Researcher: The target is a DUF4926 domain-containing protein from Flavobacteriaceae, and the binder is a nanobody. Both are numbered sequentially along the chains shown here.
Target sequence: MFKLYDVVKSKKEISEDIPIDTTGTVVMVYDEFTPIAYEVEFVNNEMETINVVTVEEEDIRSDSSDL
Starting nanobody: EVQLVESGGGLVQPGGSLRLSCAASGFTFSKYNMAWFRQAPGKEREGVSGITAIRGSAYYADSVKGRFTISSDNAKNTVYLQMNSLRPEDTAVYYCARPESPYGPPFYEEDLGYWGKGTLVTVSS

Predicted starting complex, target first:
Amino acid sequence: MFKLYDVVKSKKEISEDIPIDTTGTVVMVYDEFTPIAYEVEFVNNEMETINVVTVEEEDIRSDSSDL
Amino acid sequence: EVQLVESGGGLVQPGGSLRLSCAASGFTFSKYNMAWFRQAPGKEREGVSGITAIRGSAYYADSVKGRFTISSDNAKNTVYLQMNSLRPEDTAVYYCARPESPYGPPFYEEDLGYWGKGTLVTVSS
Repeated sequence: MFKLYDVVKSKKEISEDIPIDTTGTVVMVYDEFTPIAYEVEFVNNEMETINVVTVEEEDIRSDSSDL
Repeated sequence: EVQLVESGGGLVQPGGSLRLSCAASGFTFSKYNMAWFRQAPGKEREGVSGITAIRGSAYYADSVKGRFTISSDNAKNTVYLQMNSLRPEDTAVYYCARPESPYGPPFYEEDLGYWGKGTLVTVSS
């Protein structure tokens, strides 16, 4: 389960502009629905926002950083 | 212009089933998550179910989980809500809705930019 502001990476292509291993930040958690859904702001290598998309837990993985 | 047209509402006995349809036009259907909401008399409009554009992943509010099934048909630009095991508390006007942004969240009313007129579902003996 991910939390608000977790840094994540996509585990698969989310859309044409968001390939596998794209970095993102959890900006919303929808735990009132089943399964739990996440809103993730994905960024490019220059840290510019690509898009904010709705994903589920299996679409993302934790970015192992010192938090 | 974006249009969402619901149909399939009606009067049904408790334990019965209905299938709602939402015909969409005026936008690229395959780029938008879609949602069903409902508003019962005297209550706030609440999210019922959502479906994602990319993979067709279905989401349900706890109150309808296991009884309702959302699906979509991209060839017909149509979203469906199969409602089984209906209860009197399911009585409401049901709305089809689309988020403001492509791939945007279909869960909270404030995230939805376009709404249908609604279709009334009455569950009563």
How does the starting design sit on the target?

Modeller: Everything here is computed: no experiment informs the structures or the binding outcomes. In the model, CDR2 and CDR3 do most of the work. Binder Arg55 forms salt bridges with target Glu56, Glu58 and Asp59, though target Lys12, also positive, is close by. Ser57 hydrogen-bonds to Glu56, Ile54 packs against Ile14, and Tyr59 covers Pro35 and Ala37. From CDR3, Tyr103 packs on Val53 and its backbone pairs with that of Thr54. Pro105, Phe107 and Tyr108 cover a patch around target Tyr30, and Tyr108 also hydrogen-bonds to Glu32. Framework residues Tyr60, Asp62 and Lys65 hold Thr34.

Researcher: Round one puts tyrosine in place of Gly104, a CDR3 residue that only grazes target Thr54. Is the variant a stronger binder than the running best, or a weaker one?

Modeller: A weaker one, by prediction, so the starting design stays. The new side chain has no reliable placement. Its bulk, where glycine had no side chain, is a likely problem.

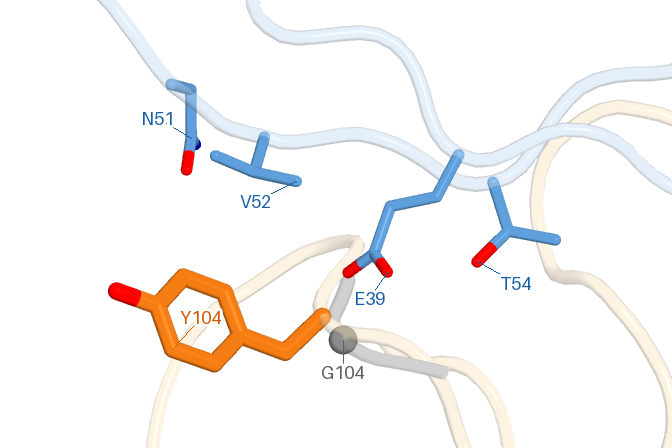
Tyrosine (orange) in place of binder Gly104 (gray), near target residues Glu39, Asn51, Val52 and Thr54 (blue). In every panel, a dashed line is a polar contact in that particular model; only those that persist from model to model count as bonds in the text.

Researcher: Round two is glutamine in place of Ala58, in CDR2, which lies at the margin of target Thr34 and Pro35. Beneficial, detrimental or neutral?

Modeller: Neutral, according to the predictions, and the running best is unchanged. Glutamine makes the same marginal contact with Thr34 and Pro35, which probably explains why so little changes.

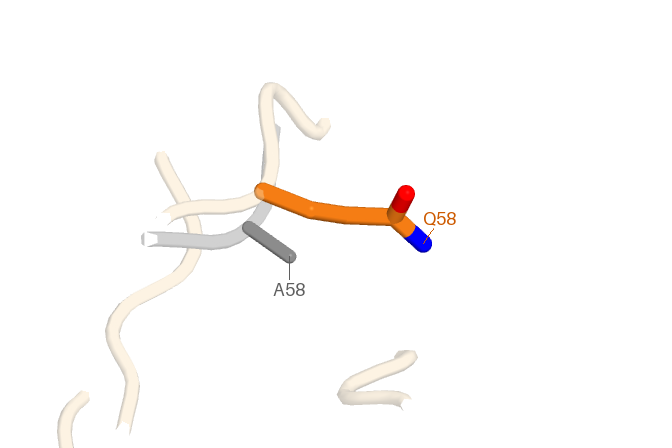
Glutamine in place of binder Ala58, with no target residue close enough to be drawn.

Researcher: Next, leucine in place of Pro105. The proline packs on target Tyr30 and Glu39. Does the substitution raise, lower or preserve binding?

Modeller: It lowers predicted binding, and the proline is kept. Leucine's position isn't settled in the model. It is nonpolar too, so greasiness alone doesn't seem to be enough here.

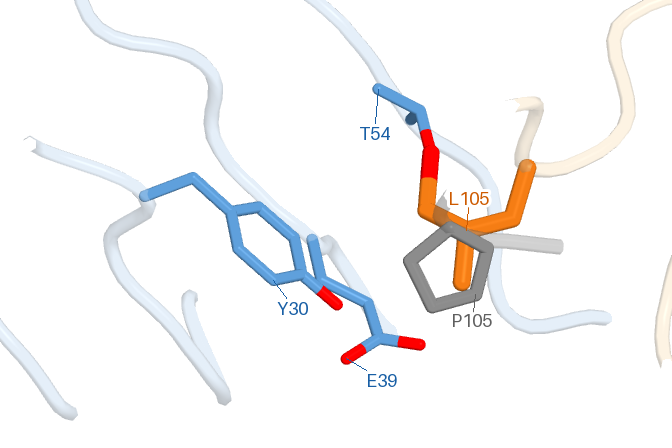
Leucine in place of binder Pro105, near target Tyr30, Glu39 and Thr54.

Researcher: And phenylalanine in place of Pro105, against the same Tyr30 and Glu39? Stronger or weaker?

Modeller: Weaker than the running best, the model says, so Pro105 stays again. The phenylalanine can't be placed with confidence either. Like leucine, it is larger than proline, and the spot may not have room.

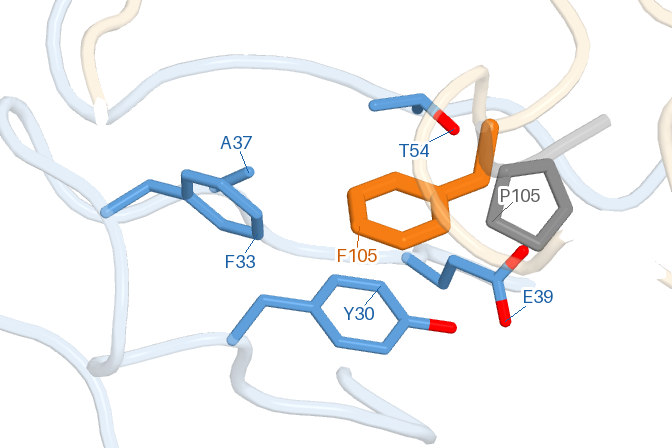
Phenylalanine in place of binder Pro105, near target Tyr30, Phe33, Ala37, Glu39 and Thr54.

Researcher: Round five moves to CDR1: leucine in place of Asn33, which makes only slight contact with Thr54. Which label fits?

Modeller: Detrimental, as predicted, and Asn33 remains. Leucine swaps a polar side chain for a nonpolar one, but its pose is uncertain and the old contact was slight, so the contacts don't explain the loss.

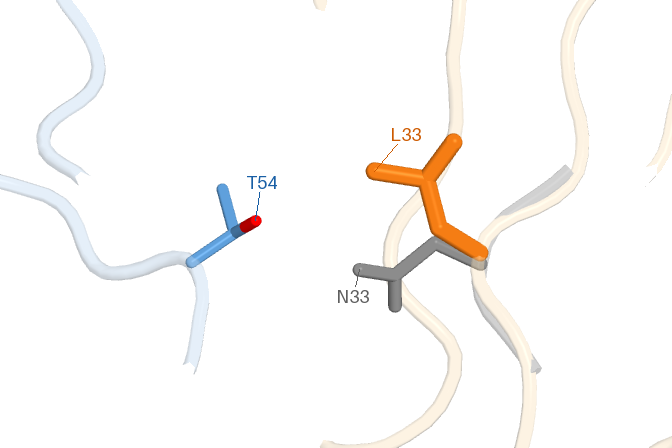
Leucine in place of binder Asn33, laid onto the earlier design's pose, near target Thr54.

Researcher: Round six is lysine in place of Arg55, the residue bridging to Glu56, Glu58 and Asp59 beside Lys12. Does it raise, lower or preserve binding?

Modeller: It raises predicted binding, and Lys55 is carried forward. The listed contacts are identical: the same three salt bridges, the same nearby Lys12. They show that lysine can keep the charge pairing, but not why it does better.

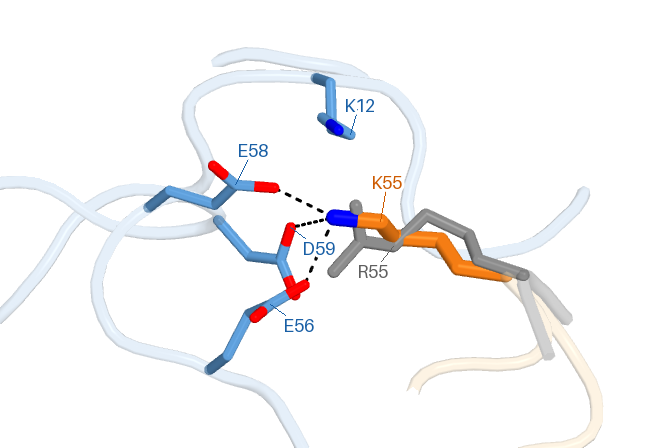
Lysine in place of binder Arg55, near target Lys12, Glu56, Glu58 and Asp59.

Researcher: Round seven makes three substitutions at once: glutamine in place of Lys55, leucine in place of Phe107, and valine in place of Asp111. Lys55 holds the acidic cluster, Phe107 packs on Tyr30, Phe33, Ala37 and Thr54, and Asp111 just brushes Tyr30. Stronger or weaker?

Modeller: Much weaker, by prediction, and none of the three is kept. No new side chain has a dependable pose. The set removes a positive charge facing acids and an aromatic ring from a nonpolar patch, either of which could hurt, but the round can't divide the blame.

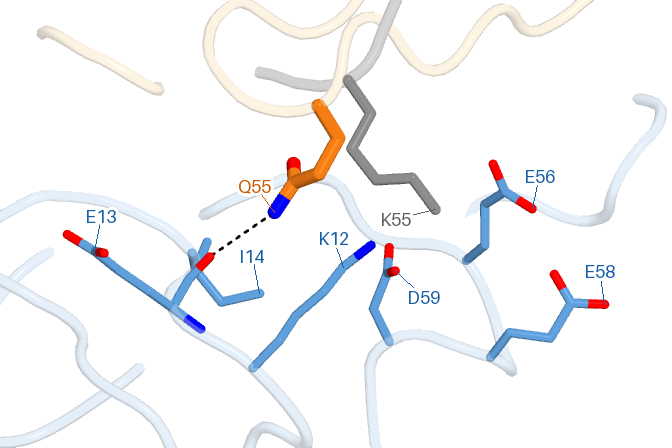
Glutamine in place of binder Lys55, near target Lys12, Glu13, Ile14, Glu56, Glu58 and Asp59.

Researcher: Back to Pro105, on Tyr30 and Glu39, this time with glutamate in its place. Beneficial, detrimental or neutral?

Modeller: Strongly detrimental in the predictions, so proline stays. The glutamate has no trustworthy pose, but a negative charge introduced near target Glu39 would probably be repelled.

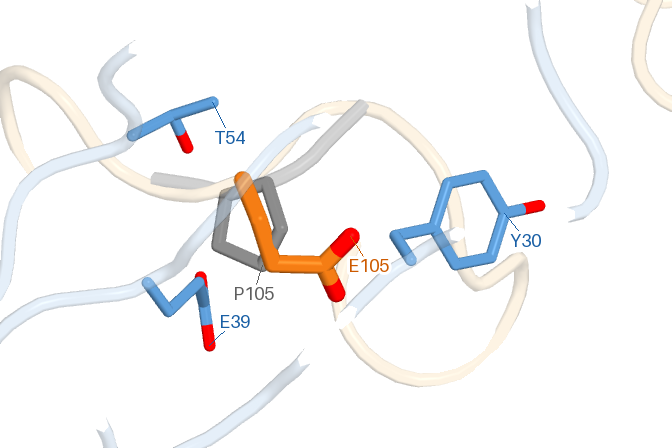
Glutamate in place of binder Pro105, near target Tyr30, Glu39 and Thr54.

Researcher: Round nine is arginine in place of Ser57, which hydrogen-bonds to Glu56. With acids all around, does it raise, lower or preserve binding?

Modeller: It lowers predicted binding, and Ser57 is retained. Arg57 does bridge to Glu56, Glu58 and Asp59, but Lys55 loses its bridges to the same three. The new charge seems to replace the old one rather than add to it, and it also sits near Lys12.

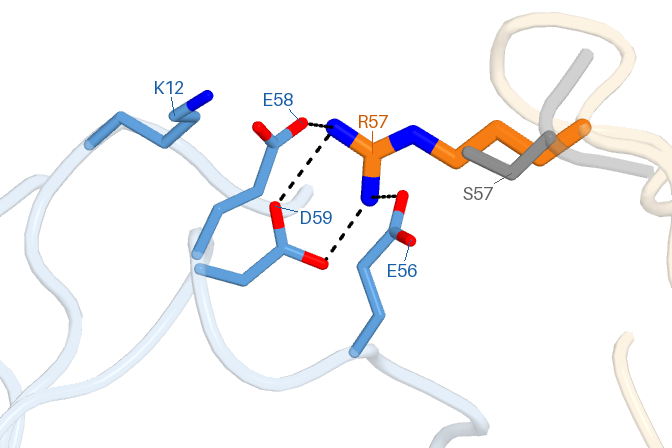
Arginine in place of binder Ser57, near target Lys12, Glu56, Glu58 and Asp59.

Researcher: Round ten puts arginine in place of Tyr59, which packs on Pro35 and Ala37. Stronger or weaker than the running best?

Modeller: Weaker, the model predicts, and Tyr59 stays. Arginine isn't confidently placed. A charged side chain is likely a poor substitute for an aromatic one over proline and alanine.

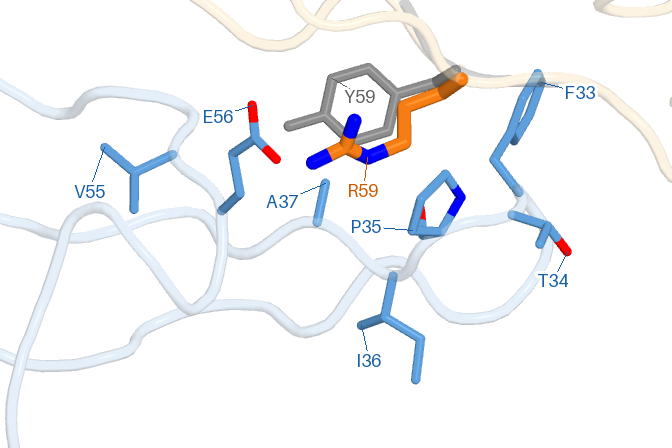
Arginine in place of binder Tyr59, near target Phe33, Thr34, Pro35, Ile36, Ala37, Val55 and Glu56.

Researcher: Then leucine in place of Tyr59, nonpolar this time, against the same Pro35 and Ala37. Which label?

Modeller: Detrimental, and by a wide margin in the predictions; the tyrosine is kept. Leucine's pose is unreliable too. Being nonpolar evidently isn't sufficient, which hints that the aromatic ring matters.

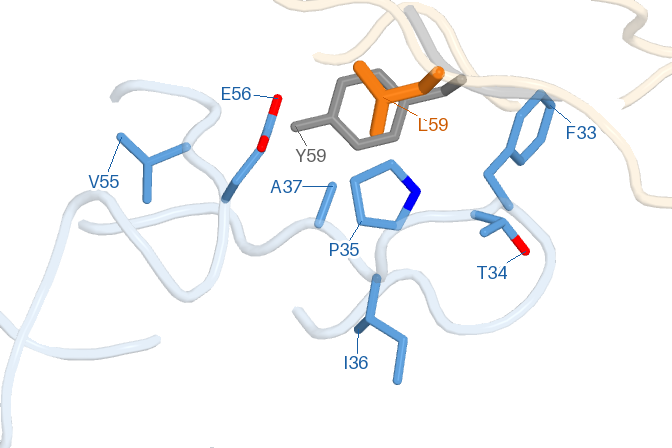
Leucine in place of binder Tyr59, near target Phe33, Thr34, Pro35, Ile36, Ala37, Val55 and Glu56.

Researcher: Round twelve combines asparagine in place of Lys55, serine in place of Tyr59, and serine in place of Gly104. Those residues hold the acidic cluster, cover Pro35 and Ala37, and skim Glu39 and Thr54. Raise, lower or preserve?

Modeller: The trio lowers predicted binding severely, and all three revert. None of the new residues is placed with confidence. Losing both a charge and an aromatic ring plausibly contributes, though the shares can't be separated.

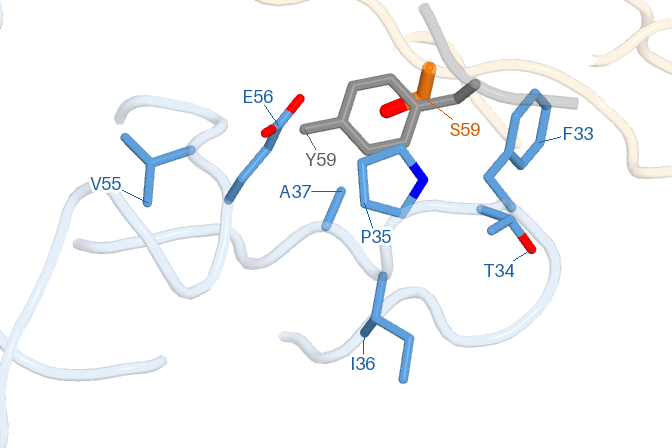
Serine in place of binder Tyr59, near target Phe33, Thr34, Pro35, Ile36, Ala37, Val55 and Glu56.

Researcher: Now glycine in place of Tyr103, which packs on Val53 and pairs with Thr54 through its backbone. Stronger or weaker?

Modeller: Weaker, by prediction, so Tyr103 remains. Only slight contact with Val52, Val53 and Thr54 is left, and the backbone hydrogen bond is gone. Glycine simply has no side chain to pack.

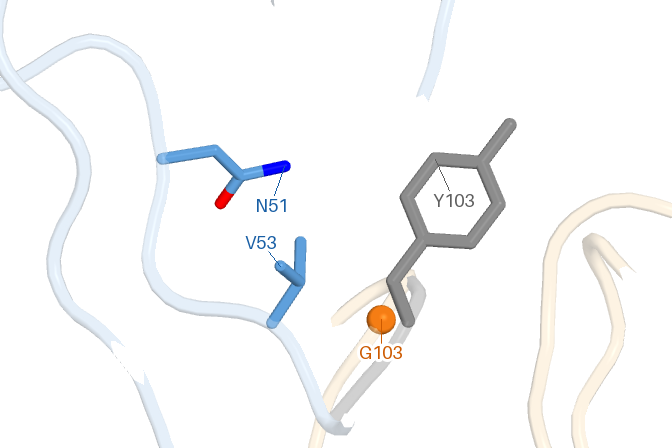
Glycine in place of binder Tyr103, near target Asn51 and Val53.

Researcher: Round fourteen is alanine in place of Lys55, which bridges to Glu56, Glu58 and Asp59. Beneficial, detrimental or neutral?

Modeller: Detrimental, on the computed ranking, and Lys55 stays. Alanine has no well-defined pose, and without a charge it can't form those salt bridges.

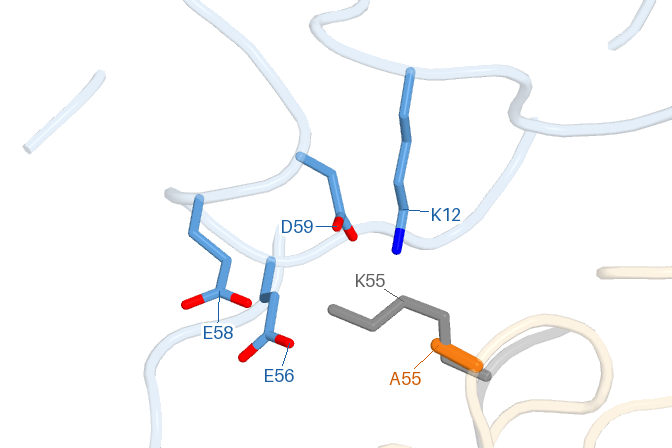
Alanine in place of binder Lys55, near target Lys12, Glu56, Glu58 and Asp59.

Researcher: And glycine in place of Lys55, giving up the same three bridges? Does binding rise, fall or hold?

Modeller: It falls, in the predictions, and lysine is kept. Gly55 has no lasting contact with the target, and Tyr103 loses its backbone hydrogen bond to Thr54. The missing charge is again the likeliest reason.

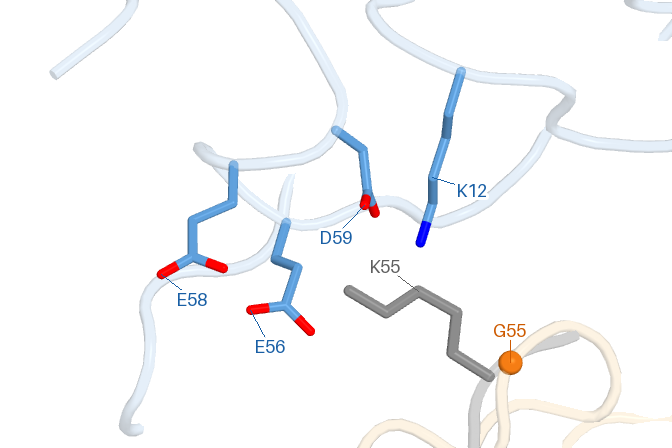
Glycine in place of binder Lys55, near target Lys12, Glu56, Glu58 and Asp59.

Researcher: Round sixteen is phenylalanine in place of Tyr59, the residue on Pro35 and Ala37. Stronger or weaker?

Modeller: Stronger than the running best, by prediction, so Phe59 is carried forward. It still packs on Pro35 and Ala37, and now on Glu56 as well. It keeps the ring and drops a polar hydroxyl, which probably suits this largely nonpolar spot.

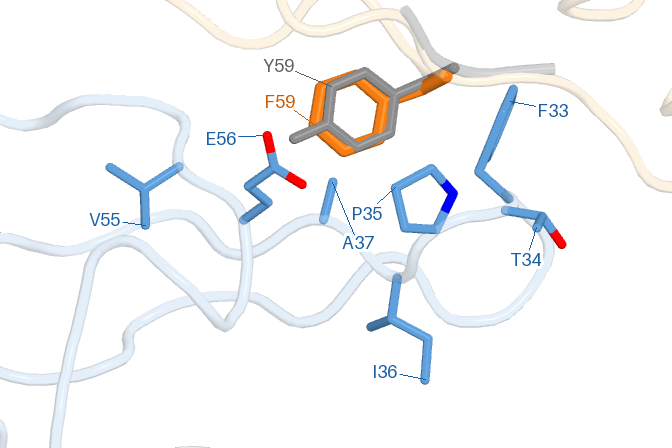
Phenylalanine in place of binder Tyr59, near target Phe33, Thr34, Pro35, Ile36, Ala37, Val55 and Glu56.

Researcher: Round seventeen brings three together: glycine in place of Lys55, histidine in place of Ser57, and glutamine in place of Tyr103. Lys55 bridges to the acids, Ser57 hydrogen-bonds to Glu56, and Tyr103 packs on Val53 and pairs with Thr54. Which label?

Modeller: Beneficial, the predictions say, and all three are carried forward. Gly55 makes no steady contact, and Gln103 only light ones. His57 hydrogen-bonds to Glu56 and Asp59 and packs on Glu56, while Ile54 gains Val53 and Phe59 gains Thr54. The new histidine contacts may make up for the lost bridges, but the gain belongs to the set.

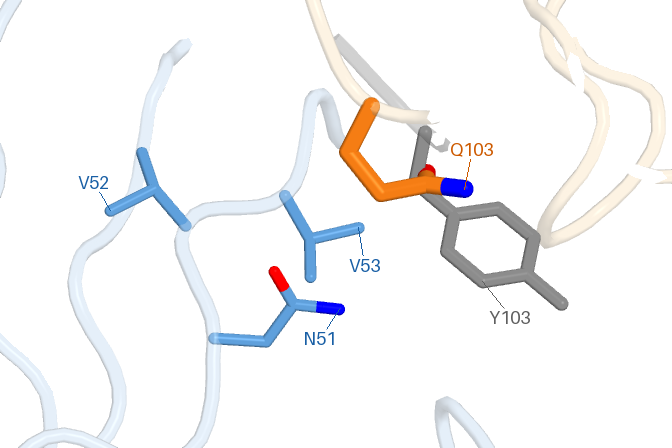
Glutamine in place of binder Tyr103, near target Asn51, Val52 and Val53.

Researcher: Last, valine in place of Ile54, which now packs on Ile14 and Val53. Raise, lower or preserve?

Modeller: It lowers predicted binding by a large amount, and Ile54 stays. Valine keeps only a faint touch on Ile14, and Gln103 packing on Val53 doesn't compensate. Valine is smaller, so it probably fills the nonpolar contact less well.

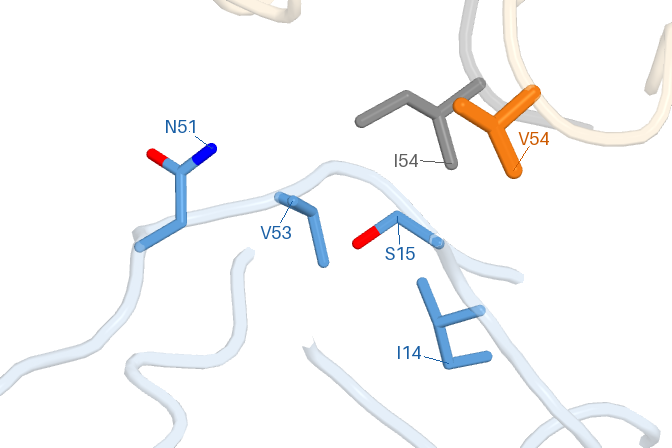
Valine in place of binder Ile54, near target Ile14, Ser15, Asn51 and Val53.

Researcher: So which design finishes on top?

Modeller: The one from round seventeen, with Gly55, His57, Phe59 and Gln103. It is predicted to bind far better than the start, and its modelled interface is confident.
Final nanobody: EVQLVESGGGLVQPGGSLRLSCAASGFTFSKYNMAWFRQAPGKEREGVSGITAIGGHAFYADSVKGRFTISSDNAKNTVYLQMNSLRPEDTAVYYCARPESPQGPPFYEEDLGYWGKGTLVTVSS

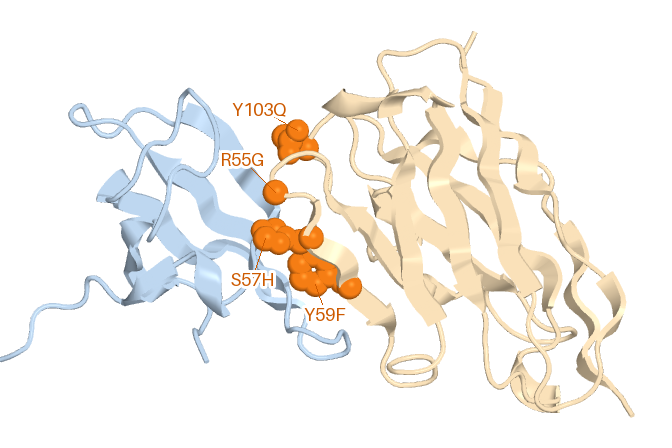
The whole final complex, with the target pale blue, the binder pale orange, and the side chains that differ from the start as orange spheres.

Researcher: What does this target want from a binder?

Modeller: The predictions favor an aromatic residue at 59, over Pro35 and Ala37: phenylalanine beats tyrosine, while leucine and arginine lose. They favor isoleucine at 54, against Ile14 and Val53, where even valine costs a lot. At 105, beside Tyr30 and Glu39, they favor proline over leucine, phenylalanine and especially glutamate.

The acidic cluster of Glu56, Glu58 and Asp59 wants a partner. Lysine at 55 serves well, and removing it alone hurts. Glycine there is accepted only alongside His57 and Gln103, and after Phe59 is in place, so which of these makes it tolerable stays open. Arginine at 57 beside Lys55 is best avoided.

At 103, glycine alone loses and glutamine is seen only within the winning set. Phe107 and Tyr108 still cover the Tyr30 patch; leucine at 107 appears only in a failed trio, so the case for phenylalanine there is suggestive. Gly104 and Asn33 are best left alone, with tyrosine and leucine respectively predicted to hurt, while position 58 seems indifferent to glutamine.